The target is a bacterial PIN-like protein of the DUF5615 family, possibly a single domain of it. Its site combines a partly hydrophobic helix with neighbouring strands and loops rich in basic residues.

The target sequence is: MRFLLDESADARLGFHMRSLGHDVAAIAVDFPASLADPEVLAIAHREHRILITDDRHFGELVFVRLHPHSSVIYLRLGKHAELPTKIGRLDHVLTHFADRLDQFLVVTRERVRVGGLAEE

The starting design, an 83-residue minibinder, is: SKLERLQRKFQAIARKVRNPDYDPKAAKALLRDFRKDIIAMFRSLEEAEDDDDDDDDDIDEDLDGMMDLMFSFSRVFRKVLRQ

This is the structural model for those sequences.
Amino acid sequence: MRFLLDESADARLGFHMRSLGHDVAAIAVDFPASLADPEVLAIAHREHRILITDDRHFGELVFVRLHPHSSVIYLRLGKHAELPTKIGRLDHVLTHFADRLDQFLVVTRERVRVGGLAEE
Amino acid sequence: SKLERLQRKFQAIARKVRNPDYDPKAAKALLRDFRKDIIAMFRSLEEAEDDDDDDDDDIDEDLDGMMDLMFSFSRVFRKVLRQ
């Protein structure tokens, strides 16, 4: 699968995902300095990458400002989450939500919420 | 709370714009104005998160409510824009 790590995301997740055979680009390493969040979202959409981020601003861009997006994994695990917790939640998403990876996923310690679904 | 008031304001707007006879220009204007309130609330939560002293449970509840509001806002606004 193809991913983009936002600067807010733990870069060590990149090593984990690559060890599983995924194609992972990282904003911090593979791009010019200091891209704004709308630019990061546009790159993920254009290059057909799943964006991994800890920054809630992407929810605003997608659901309030209605920016186009392919998919987003928003990790809301708390500022003190340790790497095994981050890996465990990400692996859980890739295993159990593989058919929803074209949507906006909000990942907490306890659940995964799928944003943008019609409720009617 | 501020979030609860914002949620109630949204529900009032949503009831108006669900009516197919409601003026589409007025519906877009209401939702564009309300978008400013969502953004302001989101900035307020961002500032509260930077304060490490306190209870993450209240922040998590507000974030959950805020996400629900944003999902609902997105659905309503996209529908109005198609009119």
């Amino acid at each position: 699968m193809r991913f983009l790590l936002d600067e807010s995301a733990d870069a060590r997740l990149g090593f984990h995902m690559r060890s599983l055979g995924h194609d992972v680009a990282a904003i911090a390493v593979d791009f010019p300095a200091s891209l704004a969040d709308p630019e990061v979202l546009a790159i993920a959409h254009r290059e057909h990458r799943i964006l991994i981020t800890d920054d809630r601003h992407f929810g605003e861009l997608v659901f309030v400002r209605l920016h186009p997006h392919s998919s987003v994994i928003y990790l809301r695990l708390g500022k003190h989450a340790e790497l095994p917790t981050k890996i465990g939640r990400l692996d859980h998403v890739l295993t159990h939500f593989a058919d929803r990876l074209d949507q906006f996923l909000v990942v907490t310690r306890e659940r995964v919420r799928v944003g943008g679904l019609a409720e009617e | 709370s501020k979030l609860e008031r914002l949620q109630r304001k949204f529900q009032a707007i949503a009831r108006k714009v669900r009516n197919p006879d409601y003026d589409p220009k007025a519906a877009k204007a209401l939702l564009r104005d309300f978008r400013k309130d969502i953004i302001a609330m989101f900035r307020s939560l961002e500032e509260a998160e930077d304060d490490d002293d306190d209870d993450d449970d209240d922040i998590d509840e507000d974030l959950d409510g805020m996400m629900d509001l944003m999902f609902s806002f997105s659905r309503v606004f996209r529908k109005v824009l198609r009119q």

All structures and binding effects here are model predictions, and experiments might show otherwise.

At the outset, the binder's second and third helices cover target Phe63, Val64 and Leu66, while its acidic residues pair with target Arg56, Arg76, Lys79, Arg111 and Arg113. Each candidate is made by editing the best binder so far, called the reference, and is compared with it.

The first candidate's edits, R35K and E49Q, seem to do nothing to predicted binding. In the second helix, Lys35 rests against target Val64 as the arginine does. In the following loop, Gln49 replaces a salt bridge to target Arg56 with a hydrogen bond, suggesting that this charge is dispensable. The starting design remains the reference.

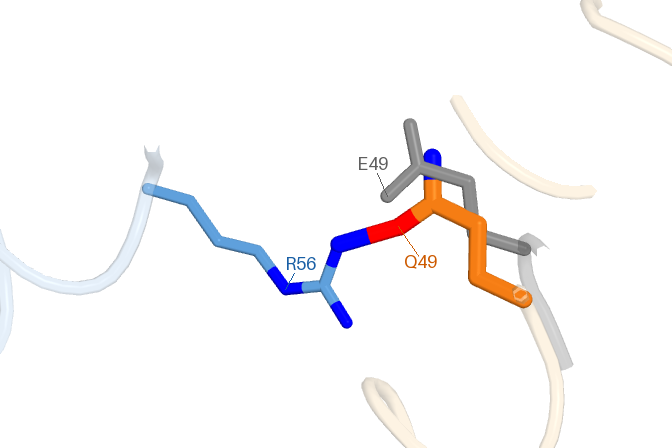
E49Q is shown beside target Arg56, with the old side chain gray, the new one orange and the target's residues blue. Each close-up shows one of several predicted models, with close polar atoms joined by dashes; the description keeps to bonds found in a majority of the models.

Predicted binding by the I39V, F73T candidate trails far behind that of the reference. Binder Ile39 and Phe73, from the second and third helices, both lie against target Val64, and Ile39 also meets target Glu60. The candidate cannot be placed reliably and is dropped. Smaller side chains may leave the valine poorly covered, though neither edit is isolated.

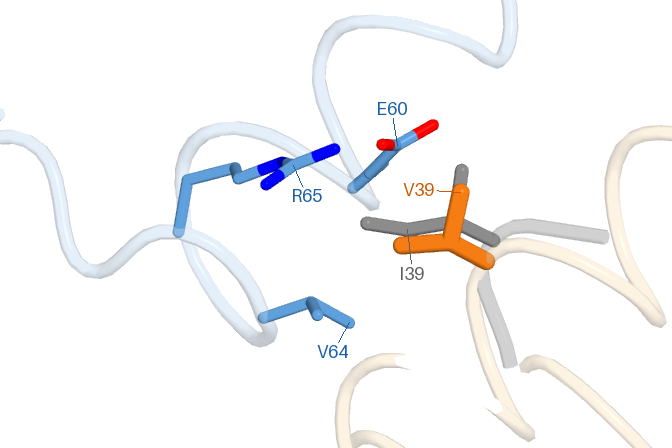
I39V is shown with target Glu60, Val64 and Arg65.

Between the reference and the I38L, I39E, E46F candidate, the better predicted binder is the candidate. All three edits lie in the second helix. Leu38 keeps the contact with target Val64, Glu39 exchanges packing for a salt bridge to target Arg65, and Phe46 lies against target Arg56, which the glutamate only grazes. Binder Met67 also gains target Val106, while binder Glu49 and Leu63 lose Arg56. The new charge pair and aromatic packing plausibly outweigh the losses, and this candidate becomes the reference.

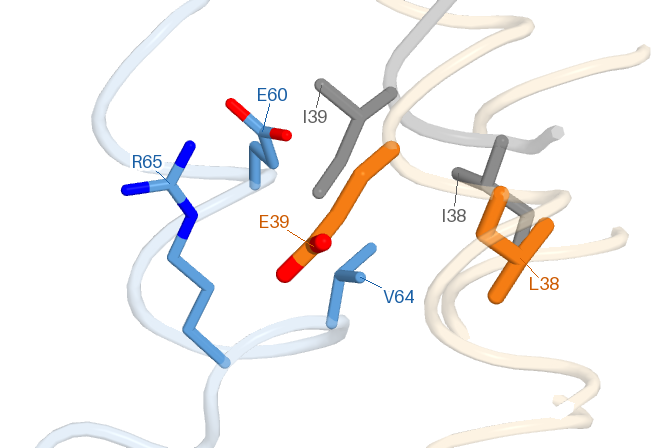
I39E and I38L appear with target Glu60, Val64 and Arg65.

With R35Q, D54E and D60Q, the modelled complex stays about as strong as before. Gln35 hydrogen-bonds to the backbone of target Val64, loop residue 54 loses its contact with target Lys79, and Gln60, in the third helix, turns a salt bridge to target Arg76 into a hydrogen bond. Gains and losses may cancel, and the reference stands.

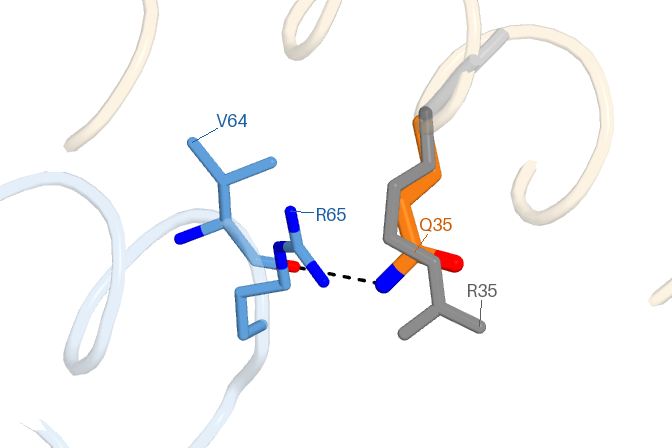
R35Q is drawn beside target Val64 and Arg65.

I59M, D60K and M70F in the third helix likely make a far poorer binder than the reference. Met59 has no stable partner, and Lys60 gives up the salt bridge to target Arg76, making a backbone hydrogen bond instead. Phe70 spreads over target Gly59, Glu60 and Val64, while binder Phe46 loses target Arg56. Either a positive charge near the arginine or crowding by the ring could be responsible. None of these edits is kept.

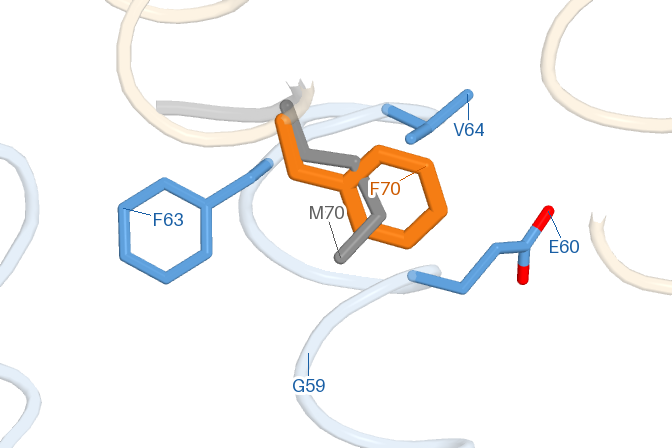
M70F is shown with target Gly59, Glu60, Phe63 and Val64.

The R35Q, F42L, S74A candidate shows essentially unchanged predicted binding. Gln35 again bonds to the backbone of target Val64. In the second helix, Leu42 retains target Glu60 but lacks the ring's reach to Arg56 and His57, and in the third, Ala74 meets target Phe63 as the serine does. Both smaller side chains appear tolerated in this combination, but the reference is retained.

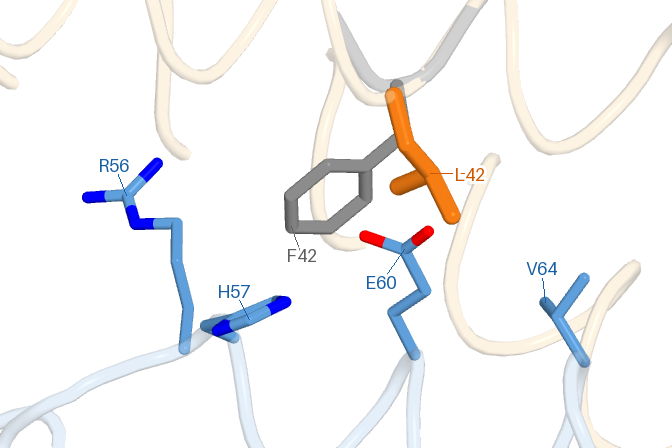
F42L appears with target Arg56, His57, Glu60 and Val64.

Together, R35H, E39R and D52F seem to hurt predicted binding severely. No trustworthy arrangement of the complex emerges, so the new contacts are unknown. In the reference, Arg35 rests on target Val64, Asp52 skims target Lys79, and Glu39 pairs with target Arg65. Reversing that last charge could turn attraction into repulsion, although the other edits may contribute. The candidate is discarded.

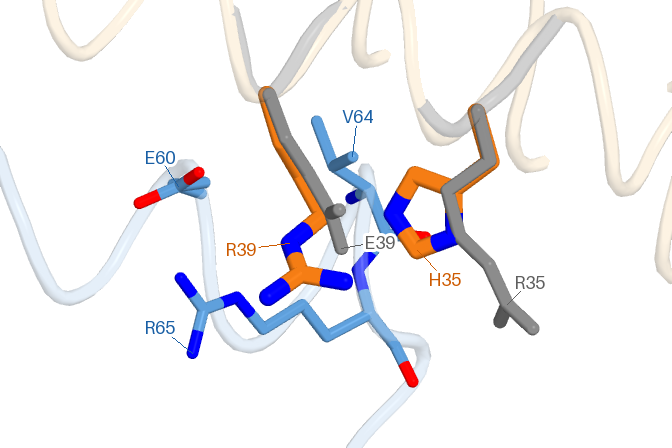
E39R and R35H are shown near target Glu60, Val64 and Arg65, with the candidate laid onto the reference's pose.

Binding by the D52L, L63R, F71L, S74N candidate is predicted to fall far below that of the reference, which stays in place. The candidate's position on the target is uncertain, leaving only the old contacts as evidence. Binder Asp52 is peripheral, but Leu63 lies against target Arg76, where another arginine could be repelled. Binder Phe71 and Ser74 both meet target Phe63, and replacing them may spoil that fit.

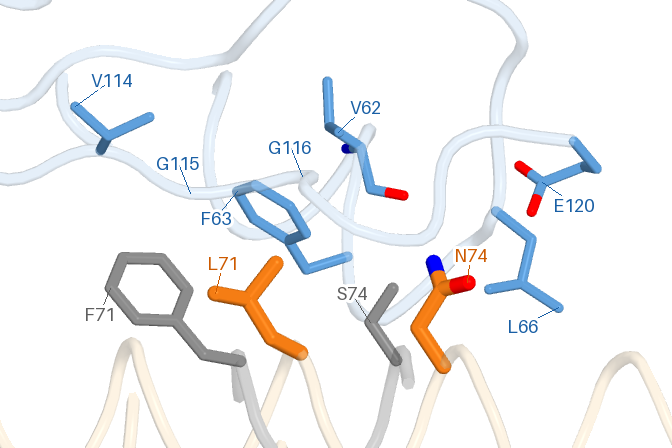
F71L and S74N are drawn with target residues including Phe63, Leu66, Gly115 and Gly116.

Of the reference and the D60Y, F73I, R75F candidate, the better predicted binder is the reference, by a wide margin. The edits replace third-helix residues that engage target Arg76, Val64 and Ala118, respectively, and the candidate has no dependable binding mode. Lost charge pairing and altered packing are both possible causes. The edits are set aside.

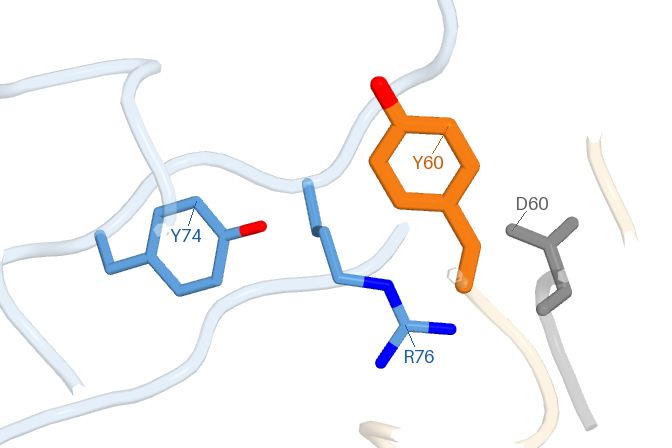
D60Y is shown beside target Tyr74 and Arg76.

With D23P, D37E, D51A and D60Q, the complex is expected to hold much as before. Binder positions 23 and 37 make no lasting target contact in either form, Ala51 only brushes target Arg56, and Gln60 again hydrogen-bonds to target Arg76. Binder Asp54 and Asp64 gain salt bridges to target Arg109 and Arg111, respectively, perhaps offset by packing lost at binder Leu63 and Met67. The reference is unchanged.

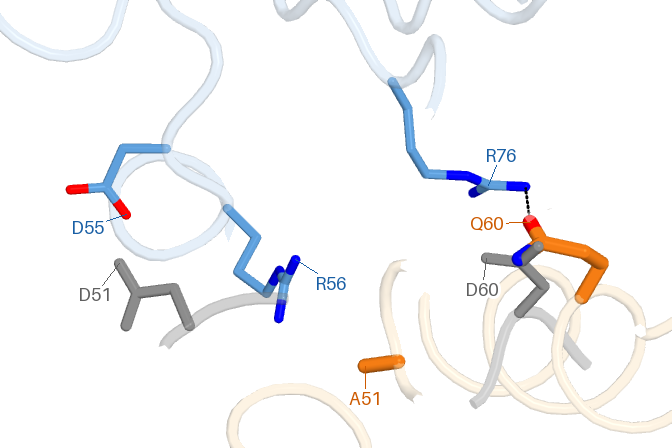
D60Q and D51A appear with target Asp55, Arg56 and Arg76.

D60Q, R75L and R78H in the third helix likely give a much poorer binder than the reference. Gln60 now scarcely reaches target Arg76, and Leu75 trades contact with target Ala118 for a glancing one with Leu117. His78 still meets target Leu66 but lacks the arginine's hydrogen bond to the backbone of target Val62. Since D60Q is tolerated in earlier candidates, suspicion falls on the arginine replacements. Nothing is carried forward.

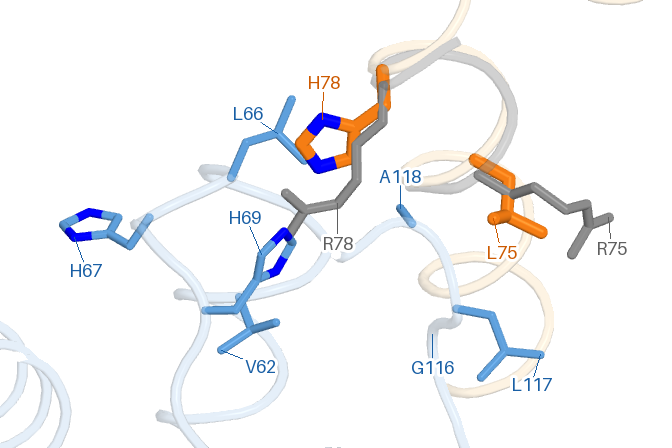
R78H and R75L are shown with target residues including Val62, Leu66, Leu117 and Ala118.

The I59S, F71L candidate shows far poorer predicted binding and is not kept. Ser59 loses only a marginal contact with target Arg56. Leu71 still meets target Phe63 and Gly115 but no longer reaches Arg113 and Gly116, suggesting that a broad ring fills this surface better. Serine could also destabilise the binder's third helix, so the cause may be shared.

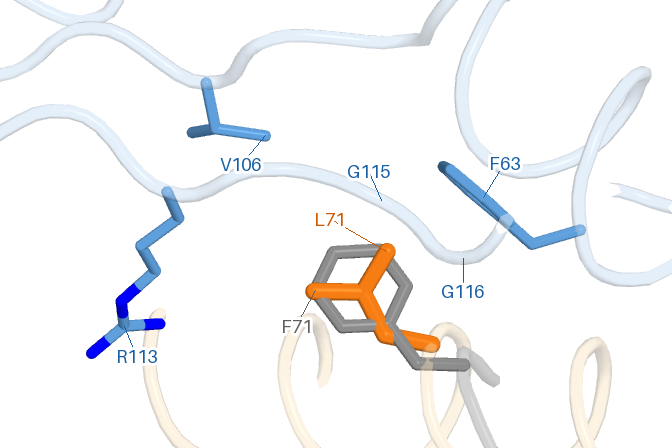
F71L is drawn with target Phe63, Val106, Arg113, Gly115 and Gly116.

The E39Q and D64G edits seem to hurt greatly in the prediction. Gln39 rests on target Val64 instead of pairing with Arg65, Gly64 loses the aspartate's salt bridge to target Arg76, and the binder shifts on the site. These acids may help to position it, though glycine's low helix propensity could matter too. The reference is kept.

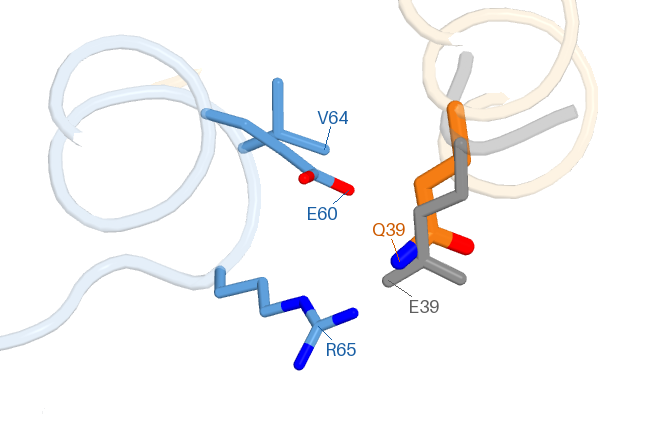
E39Q appears beside target Glu60, Val64 and Arg65.

Computed binding by the R35Q, D52L, D54E, M67E candidate surpasses that of the reference. In the third helix, Met67 lies against target Tyr74 and Val106, whereas Glu67 keeps Val106 and forms salt bridges to target Arg76 and Arg113. Gln35 bonds to the backbone of target Val64, Leu52 remains peripheral, and residue 54 leaves target Lys79 to pair with Arg56. Binder Phe46 also gains target His57, and binder Glu49 regains target Arg56. Because R35Q and D54E bring no gain in an earlier combination, an acid between the arginines is the likeliest explanation, though it is not isolated. All four edits enter the reference.

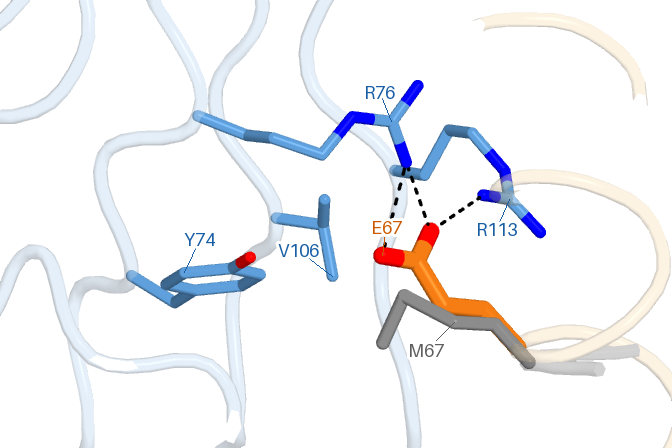
M67E is shown with target Tyr74, Arg76, Val106 and Arg113.

Between this reference and the D60Q, L63I candidate, the better predicted binder is the candidate. Binder Asp60 pairs with target Arg76 but also lies near target Glu110, while Gln60 hydrogen-bonds to the arginine without that like-charge encounter. Ile63 preserves the leucine's packing against target Arg76, although the contacts just gained by binder Phe46 and Glu49 disappear. Earlier candidates containing D60Q show no improvement, so either L63I matters or a neutral residue becomes preferable once Glu67 supplies the charge. Both edits are adopted.

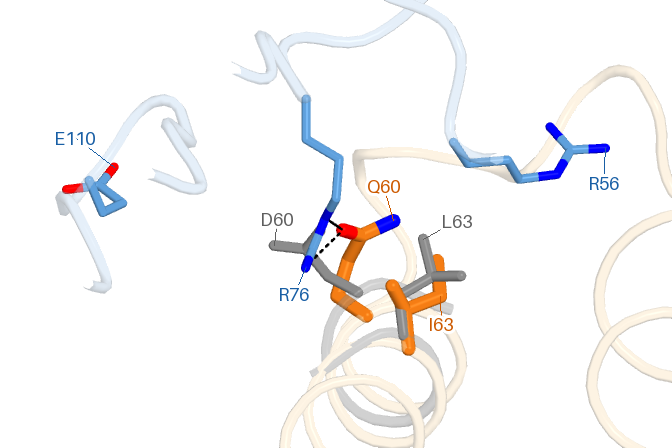
L63I and D60Q are drawn with target Arg56, Arg76 and Glu110.

Owing to E54R, F71L and R78Q, the modelled complex weakens. Binder Glu54, which in this reference rests on target Gly78, becomes a positive charge near target Arg56. Leu71 keeps target Phe63 and Gly115, while Gln78 touches target Leu66 and Leu117 but loses hydrogen bonds to the backbone of target Val62 and His67. Repulsion, lost hydrogen bonds and a smaller packing surface may all contribute, and the edits are rejected.

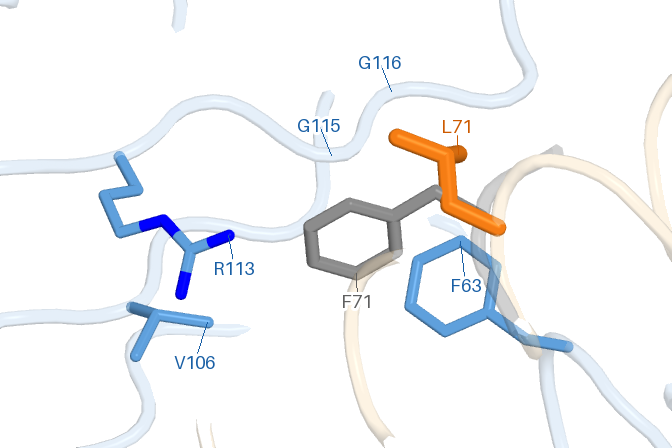
F71L appears with target Phe63, Val106, Arg113, Gly115 and Gly116.

The best design overall therefore carries R35Q, I38L, I39E, E46F, D52L, D54E, D60Q, L63I and M67E. It is predicted to bind far better than the starting design, with a confidently modelled interface.

Its sequence is: SKLERLQRKFQAIARKVRNPDYDPKAAKALLRDFQKDLEAMFRSLFEAEDDLDEDDDDIQEDIDGMEDLMFSFSRVFRKVLRQ

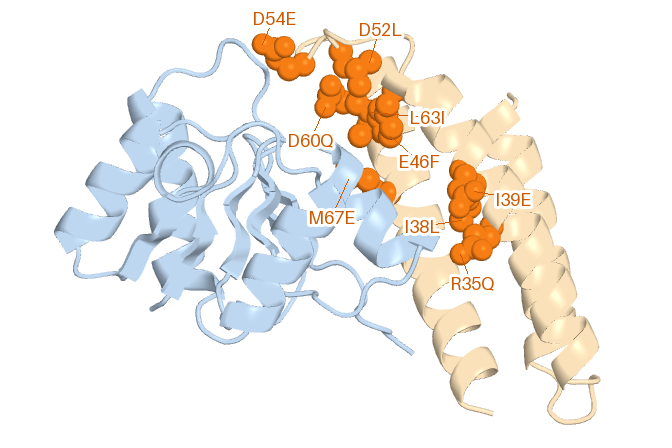
The whole final complex is shown with the target pale blue, the binder pale orange and side chains that differ from the start as orange spheres.

The predictions favor a binder that covers the target's hydrophobic patch and meets its arginines with acids. Binder Leu38, Met70 and Phe73 cover target Val64, Phe71 covers target Phe63, and Phe77 covers target Leu66, while Phe42 and Phe46 lie against target Arg56. Acids at binder positions 64, 67 and 68 engage the cluster of target Arg76, Arg111 and Arg113, supported by a neutral hydrogen-bonding residue at 60 and an aliphatic one at 63. Binder Arg78 supplies hydrogen bonds to the target backbone. Glutamate at binder position 39 also appears favored, although its salt bridge to target Arg65 is not among the final contacts.

The predictions disfavor positive charge at binder positions 39, 54, 60 and 63, smaller replacements for Phe71 or Phe73, and removal of Asp64, Arg75 or Arg78. Because every candidate combines edits, each of these preferences is an inference, best supported where it recurs, as with the aromatic rings at 71 and 73.